A tyrosine on one of the target's helices was the landmark of this site, with a stretch of the starting binder resting against its ring. The target was a putative restriction endonuclease domain-containing protein from Gemmatimonadota, and the binder was a 67-residue miniprotein.

Target sequence: MAMAVTIPRYTVDDLERFPSDGNRYELLDGVLLVTPGPAPVHEIVVSRILARLIVAVQLPGHAYVFGHGAVTRPPGTQLEPDILAVPPRFASDATWADVTERWLAVEVYSPSSRYYDRDFKRDAYLALGVREVWLVDRREQSVEVCRAPGAGEIVRDNIRWRVPELDLVVPVNLAEIFAGVD

Starting binder sequence: MTEREKKVKEYKEYQEEILEKNLKLTQLYQENGGDGDTEEEIELEKEIDELRKKQWKVKDEIELMEQ

Structure prediction before any mutation:
Amino acid sequence: MAMAVTIPRYTVDDLERFPSDGNRYELLDGVLLVTPGPAPVHEIVVSRILARLIVAVQLPGHAYVFGHGAVTRPPGTQLEPDILAVPPRFASDATWADVTERWLAVEVYSPSSRYYDRDFKRDAYLALGVREVWLVDRREQSVEVCRAPGAGEIVRDNIRWRVPELDLVVPVNLAEIFAGVD
Amino acid sequence: MTEREKKVKEYKEYQEEILEKNLKLTQLYQENGGDGDTEEEIELEKEIDELRKKQWKVKDEIELMEQ
């Protein structure tokens, strides 16, 4: 029972203790990730994508699409993508830890595209079983579509999301997503 | 101080430095509209990126010592 010096390892329970200070707090393998809270222009882009996905897959009953969901593997990992789409296969009393089948995670980044954790989070989503990750670049007005670790395909005109397990392709027009946001 | 204890101290120092810099970045984003494109914001993002890379490396080294 020696009192050893240990690495601080944050847990999902610790996230509830952080203040409401305008920051977003996430965990990756016990490491606390702190990012700026979203500006209105970020939320415009998120809401435009979210609405299109909800109409295409949630309203017909194919999937649930969340604007505030979590991709979690307790105790040390909880990521909170801007959008999460999942198959409708979980109980009504499920926690985020119970929602383990994940089809799509969308992250909208600032125009700098120099967010430190971008590559780690992309790879983490894929390692956690998310089938497809979209990294939305507001400066380039493009989306990197990732289905395996490492760099994905850069799309600048239309994303064609092939919904897993269904004979359904959902188009997302990037000119519409980025209209009027600089 | 053991080698492991030195590495844990290093890890903690990186974490504290990253947290301080990220809170500053949050303030700048709020002041500047969240585009992240001023010289100060870009430089701060690079600094955080380099610190995080070092922190992950030290974390891996500590975990290997524990095996």

That tyrosine, target Tyr116, met the binder's second helix. The first helix ran from target Val5 to Pro36, and the connecting loop reached target Arg138. All structures and binding outcomes here were computational estimates, and none was measured.

The first mutant, Asp49→Glu in the binder's second helix, was predicted to be neutral. Both acids lay against target Tyr116, so the extra methylene apparently added little. The starting sequence remained the best design so far.

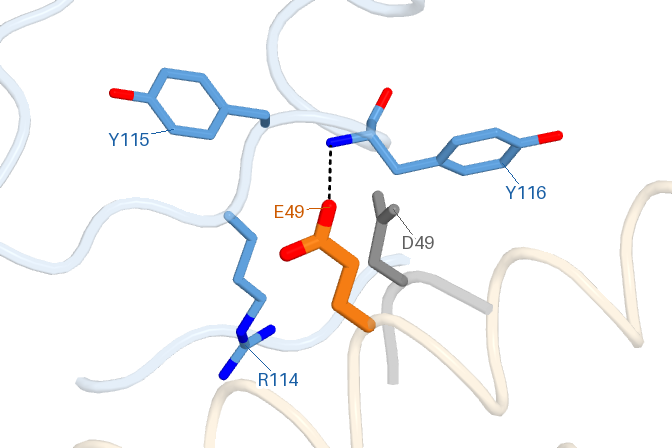
Asp49→Glu, with the old side chain in gray, the new one in orange and target Arg114, Tyr115 and Tyr116 in blue. Here and below, any dashes link polar atoms that lie close in one sampled model; the text follows the consensus of the predictions, so the two can differ.

With Lys12→Ile/Asn22→Ser in the first helix, the modelled interaction got much stronger. Isoleucine kept lysine's contact with target Pro8 and may have suited that nonpolar ring better. Serine stayed against target Val34 but gave up asparagine's hydrogen bond to its backbone. Neither substitution could be credited alone, and both were carried forward.

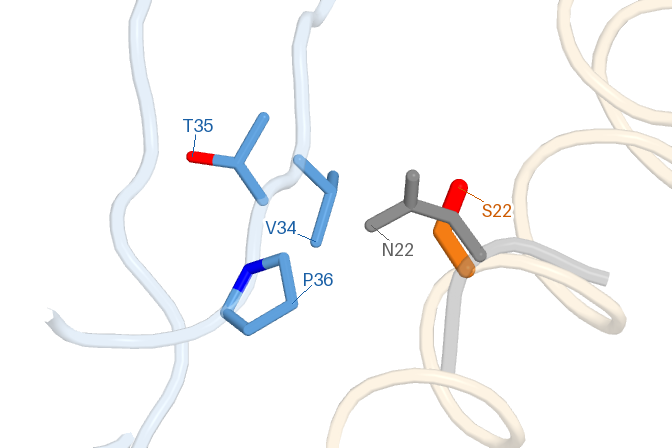
Asn22→Ser beside target Val34, Thr35 and Pro36.

Gly36→Phe/Trp56→Met, in the loop and second helix, scored below the best design so far and was dropped. Phenylalanine only grazed target Val41 and Arg138. Methionine retained tryptophan's contacts with target Val31 and Phe120 but exchanged Leu28 for Tyr116, perhaps covering this hydrophobic patch less well than a broad ring.

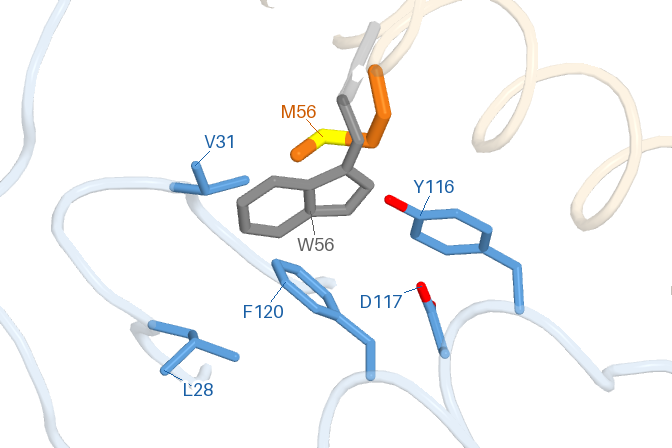
Trp56→Met among target Leu28, Val31, Tyr116, Asp117 and Phe120.

Val8→Arg/Arg52→Tyr, one substitution in each helix, was predicted to be deleterious. Binder Arg8 gained a hydrogen bond to the backbone of target Thr6 but lost valine's packing against target Val5. Binder Tyr52 reached target Leu33 and Tyr116 at the expense of a salt bridge to Asp117. The new contacts seemingly did not repay the old, and neither substitution was kept.

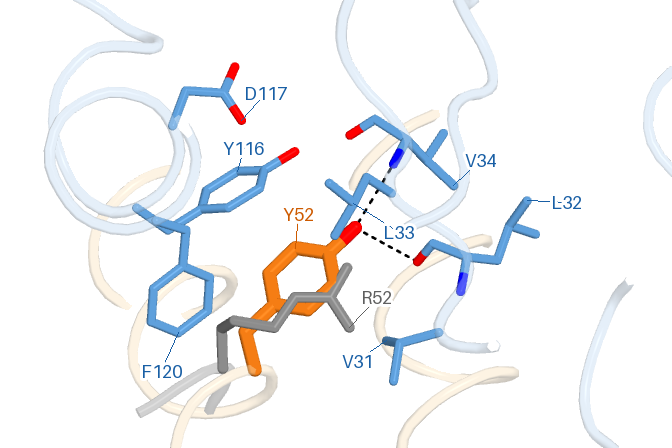
Arg52→Tyr with target Val31 to Val34, Tyr116, Asp117 and Phe120.

Ile62→Phe, near the end of the second helix, made the modelled interaction much weaker and was discarded. Either side chain rested on target Ile7, so the local contacts did not explain the result. Binder Arg4 lost its hydrogen bond to the backbone of target Val5, suggesting that the larger ring disturbed the neighbouring interface.

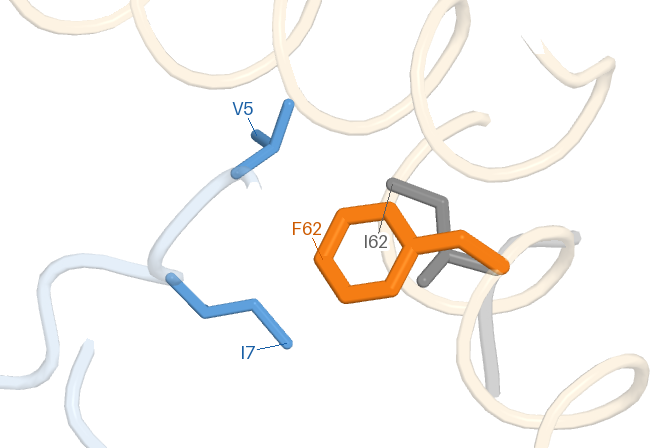
Ile62→Phe next to target Val5 and Ile7.

The second-helix mutant Glu45→Met/Lys53→Tyr scored below the best design so far. Methionine replaced a hydrogen bond to target Ser112 with packing against Ser112 and Ser113, plausibly a poor trade on a polar loop. Tyrosine lost lysine's contact with target Tyr116 and scarcely reached Phe120. Either loss could have mattered, and the pair was set aside.

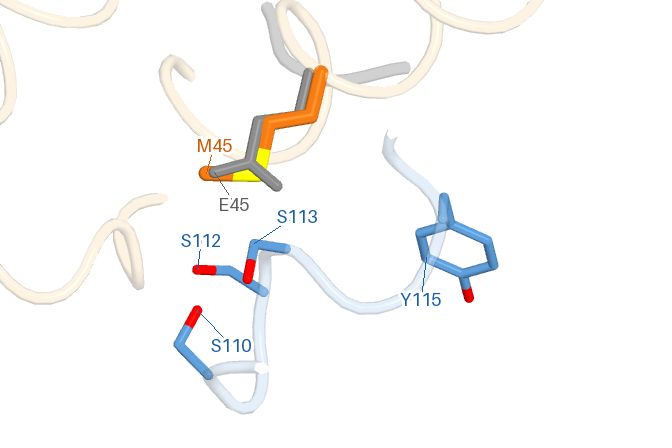
Glu45→Met facing target Ser110, Ser112, Ser113 and Tyr115.

Arg4→Ile/Gln55→Phe, spanning both helices, was predicted to be strongly deleterious and was not retained. Arginine had both packed against target Val5 and hydrogen-bonded to its backbone, whereas isoleucine hardly met it. Phenylalanine settled against target Val31, but binder Asp49 lost its hold on target Tyr116, and binder Arg52 its hydrogen bond to target Leu32.

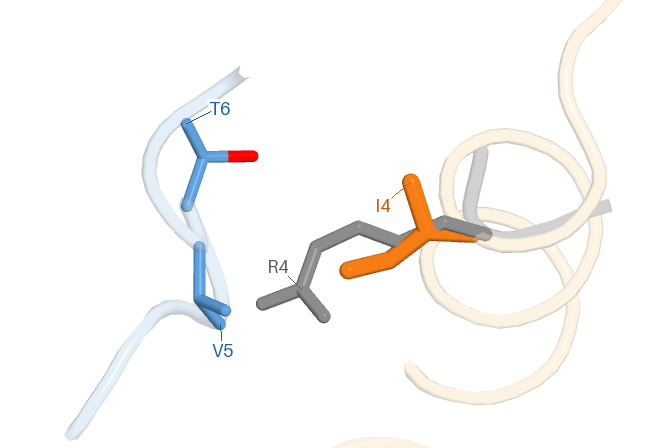
Arg4→Ile alongside target Val5 and Thr6.

Leu19→Ile/Leu23→Ala in the first helix was predicted to be beneficial. Both leucines had merely brushed the target. Now the binder shifted, placing its Ile19 against target Tyr25 and Val34 and its Ala23 against target Asp21, while both hydrogen-bonded through their backbones to target Asn23. A reshaped side chain and a smaller neighbour may have let the helix sit closer. Both joined the best design so far.

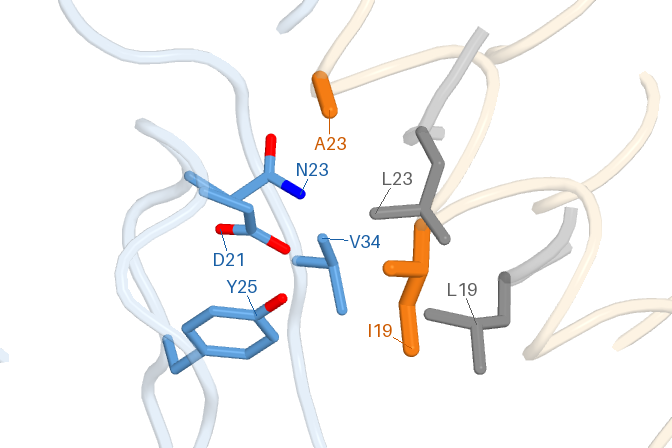
Leu19→Ile/Leu23→Ala with target Asp21, Asn23, Tyr25 and Val34.

Ile18→Val/Ile19→Glu, in the same helix, scored far below that design and was abandoned. The shorter valine nearly lost touch with target Val34. Glutamate kept the backbone hydrogen bond to target Asn23 but no longer packed against Tyr25. Trimming one side chain and charging the next probably both ill suited this hydrophobic surface.

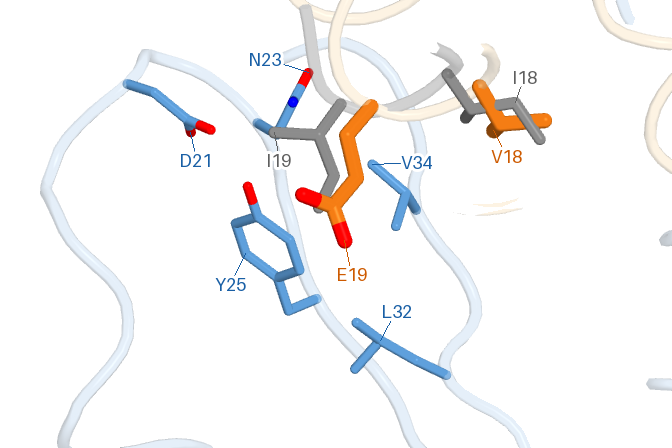
Ile18→Val/Ile19→Glu near target Asp21, Asn23, Tyr25, Leu32 and Val34.

With Arg4→Phe alone, the modelled interaction got much weaker. The ring lay against target Thr6 and could not replace arginine's hydrogen bond to the Val5 backbone. Binder Glu5 and Val8 also came away from target Val5. Together with the isoleucine mutant, this suggested that arginine anchored the start of the first helix, and it stayed.

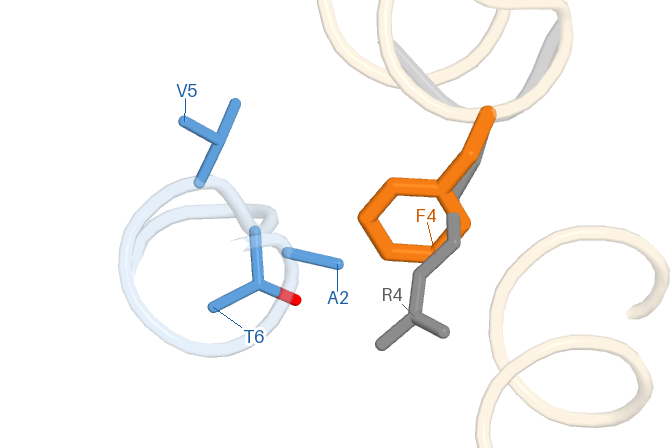
Arg4→Phe beside target Ala2, Val5 and Thr6.

Asp35→Glu/Glu45→Leu, in the loop and second helix, was predicted to be highly deleterious and was rejected. Binder Glu35 preserved a salt bridge to target Arg138, but lost aspartate's packing against target Val41 and Pro111 and its backbone hydrogen bond to Arg139. Binder Leu45 exchanged target Pro111 for Tyr115. Conserving a charge, as at position 35, did not guarantee the same fit.

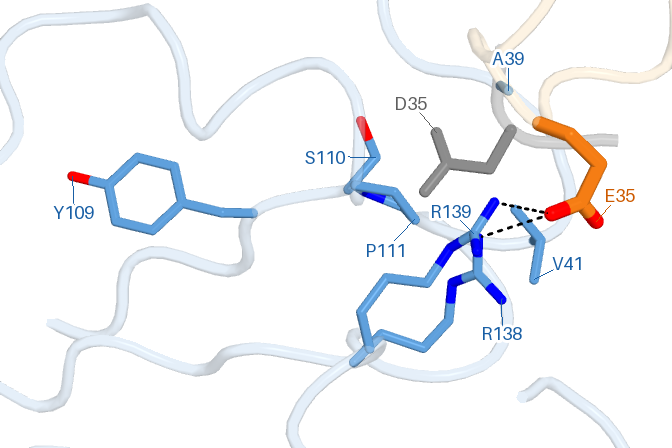
Asp35→Glu with target Val41, Pro111, Arg138, Arg139 and their neighbours.

The first-helix mutant Glu5→Lys/Ile19→Met scored about level with the best design so far and was not adopted. Despite the reversed charge, lysine still lay against target Met3 and Val5. Methionine reproduced isoleucine's contacts and added target Pro19, suggesting that position 19 could accept another hydrophobic shape.

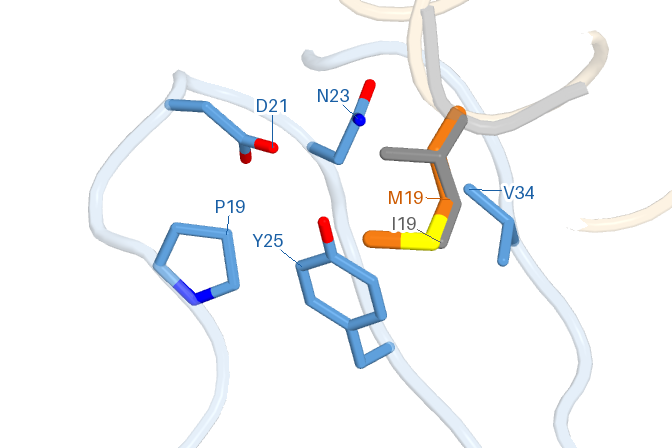
Ile19→Met among target Pro19, Asp21, Asn23, Tyr25 and Val34.

Gly36→Phe, this time by itself, made the modelled interaction stronger and was kept. Glycine had only skimmed target Arg139, whereas the ring packed against target Val41, Val181 and Asp182. Binder Asp37 and Glu45 gained salt bridges to target Arg138 and Arg139, respectively. The same ring had found little contact earlier, perhaps because the binder had not yet shifted or because Trp56→Met accompanied it.

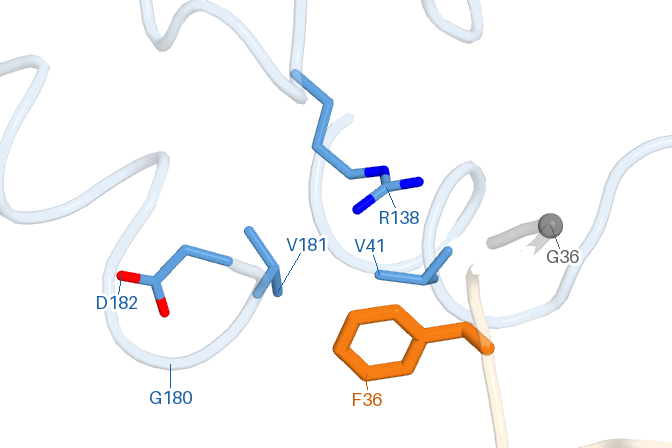
Gly36→Phe, with the old binder laid onto the new pose, near target Val41, Arg138, Gly180, Val181 and Asp182.

Thr26→Asn/Asp37→Gln, in the first helix and loop, scored far below the new best design so far. Asparagine added hydrogen bonds to target Asp21, Gly22 and Asn23. Uncharged glutamine, however, lost the salt bridges to target Arg138 and Arg139 and found no lasting partner, and binder Glu45 lost its bridge too. The missing charge pairs may have outweighed the added bonds. Neither substitution went forward.

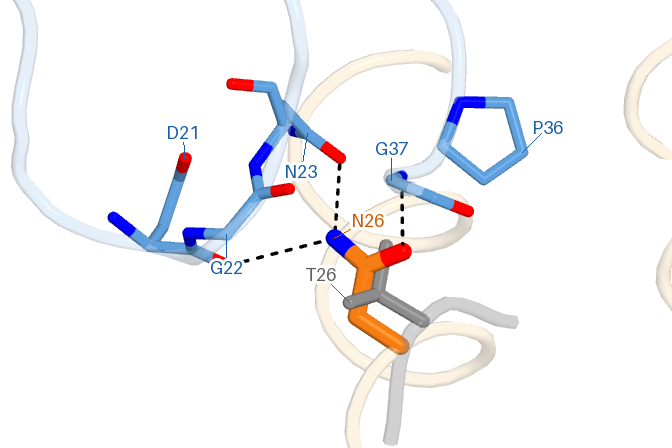
Thr26→Asn facing target Asp21, Gly22, Asn23, Pro36 and Gly37.

Glu45→Arg/Trp56→Tyr in the second helix was predicted to be strongly deleterious and was dropped. Arginine hydrogen-bonded to target Ser110, Ser113 and Tyr115 but forfeited the salt bridge to Arg139. Tyrosine stayed on target Phe120 while exchanging Val31 for Tyr116. The reversed charge or the smaller ring, or both, could have been responsible.

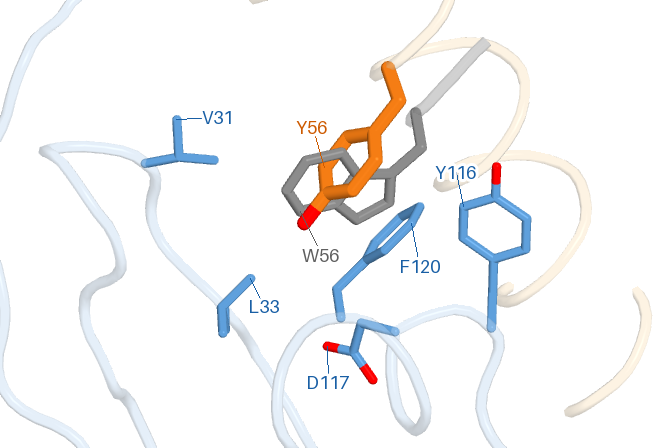
Trp56→Tyr among target Val31, Leu33, Tyr116, Asp117 and Phe120.

Thr26→Ser/Glu43→Lys, one substitution per helix, left the modelled interaction essentially unchanged and was not taken up. Serine hydrogen-bonded to the backbone of target Gly22 instead of Gly37, apparently an even trade. Binder position 43 had no stable partner on the target with either charge.

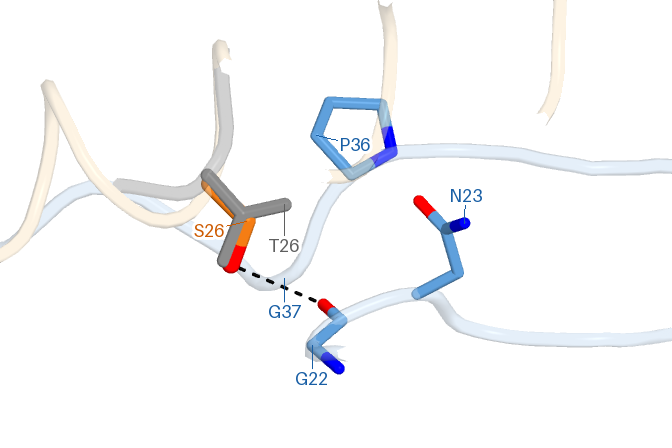
Thr26→Ser beside target Gly22, Asn23, Pro36 and Gly37.

The best design overall carried Lys12→Ile/Leu19→Ile/Asn22→Ser/Leu23→Ala/Gly36→Phe. It scored far above the start, and its interface was predicted with confidence.

Final binder sequence: MTEREKKVKEYIEYQEEIIEKSAKLTQLYQENGGDFDTEEEIELEKEIDELRKKQWKVKDEIELMEQ

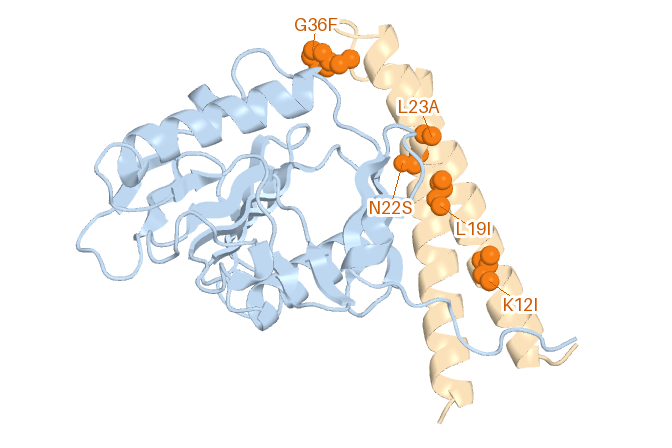
The final complex, with the target in pale blue, the binder in pale orange and side chains that differ from the start as orange spheres.

Against this target, the predictions favored well-fitted hydrophobic side chains: binder Ile12 on target Pro8, binder Ile18 and Ile19 (or Met19) on the surface formed by target Tyr25 and Val34, binder Phe36 against target Val41 and Val181, and binder Trp56 on target Val31 and Phe120. They also favored small residues at binder positions 22 and 23, and threonine or serine at 26. The preferred charged residues were binder Arg4, bonded to the backbone of target Val5, and acids at binder positions 37 and 45, facing target Arg138 and Arg139.

The predictions disfavored a hydrophobic residue at binder position 4, phenylalanine at 62, a charge at 19 and loss of the acids near the target's arginine pair. Only the preferences at positions 4, 36 and 62 rested on single substitutions, and the rest were inferred less securely from pairs.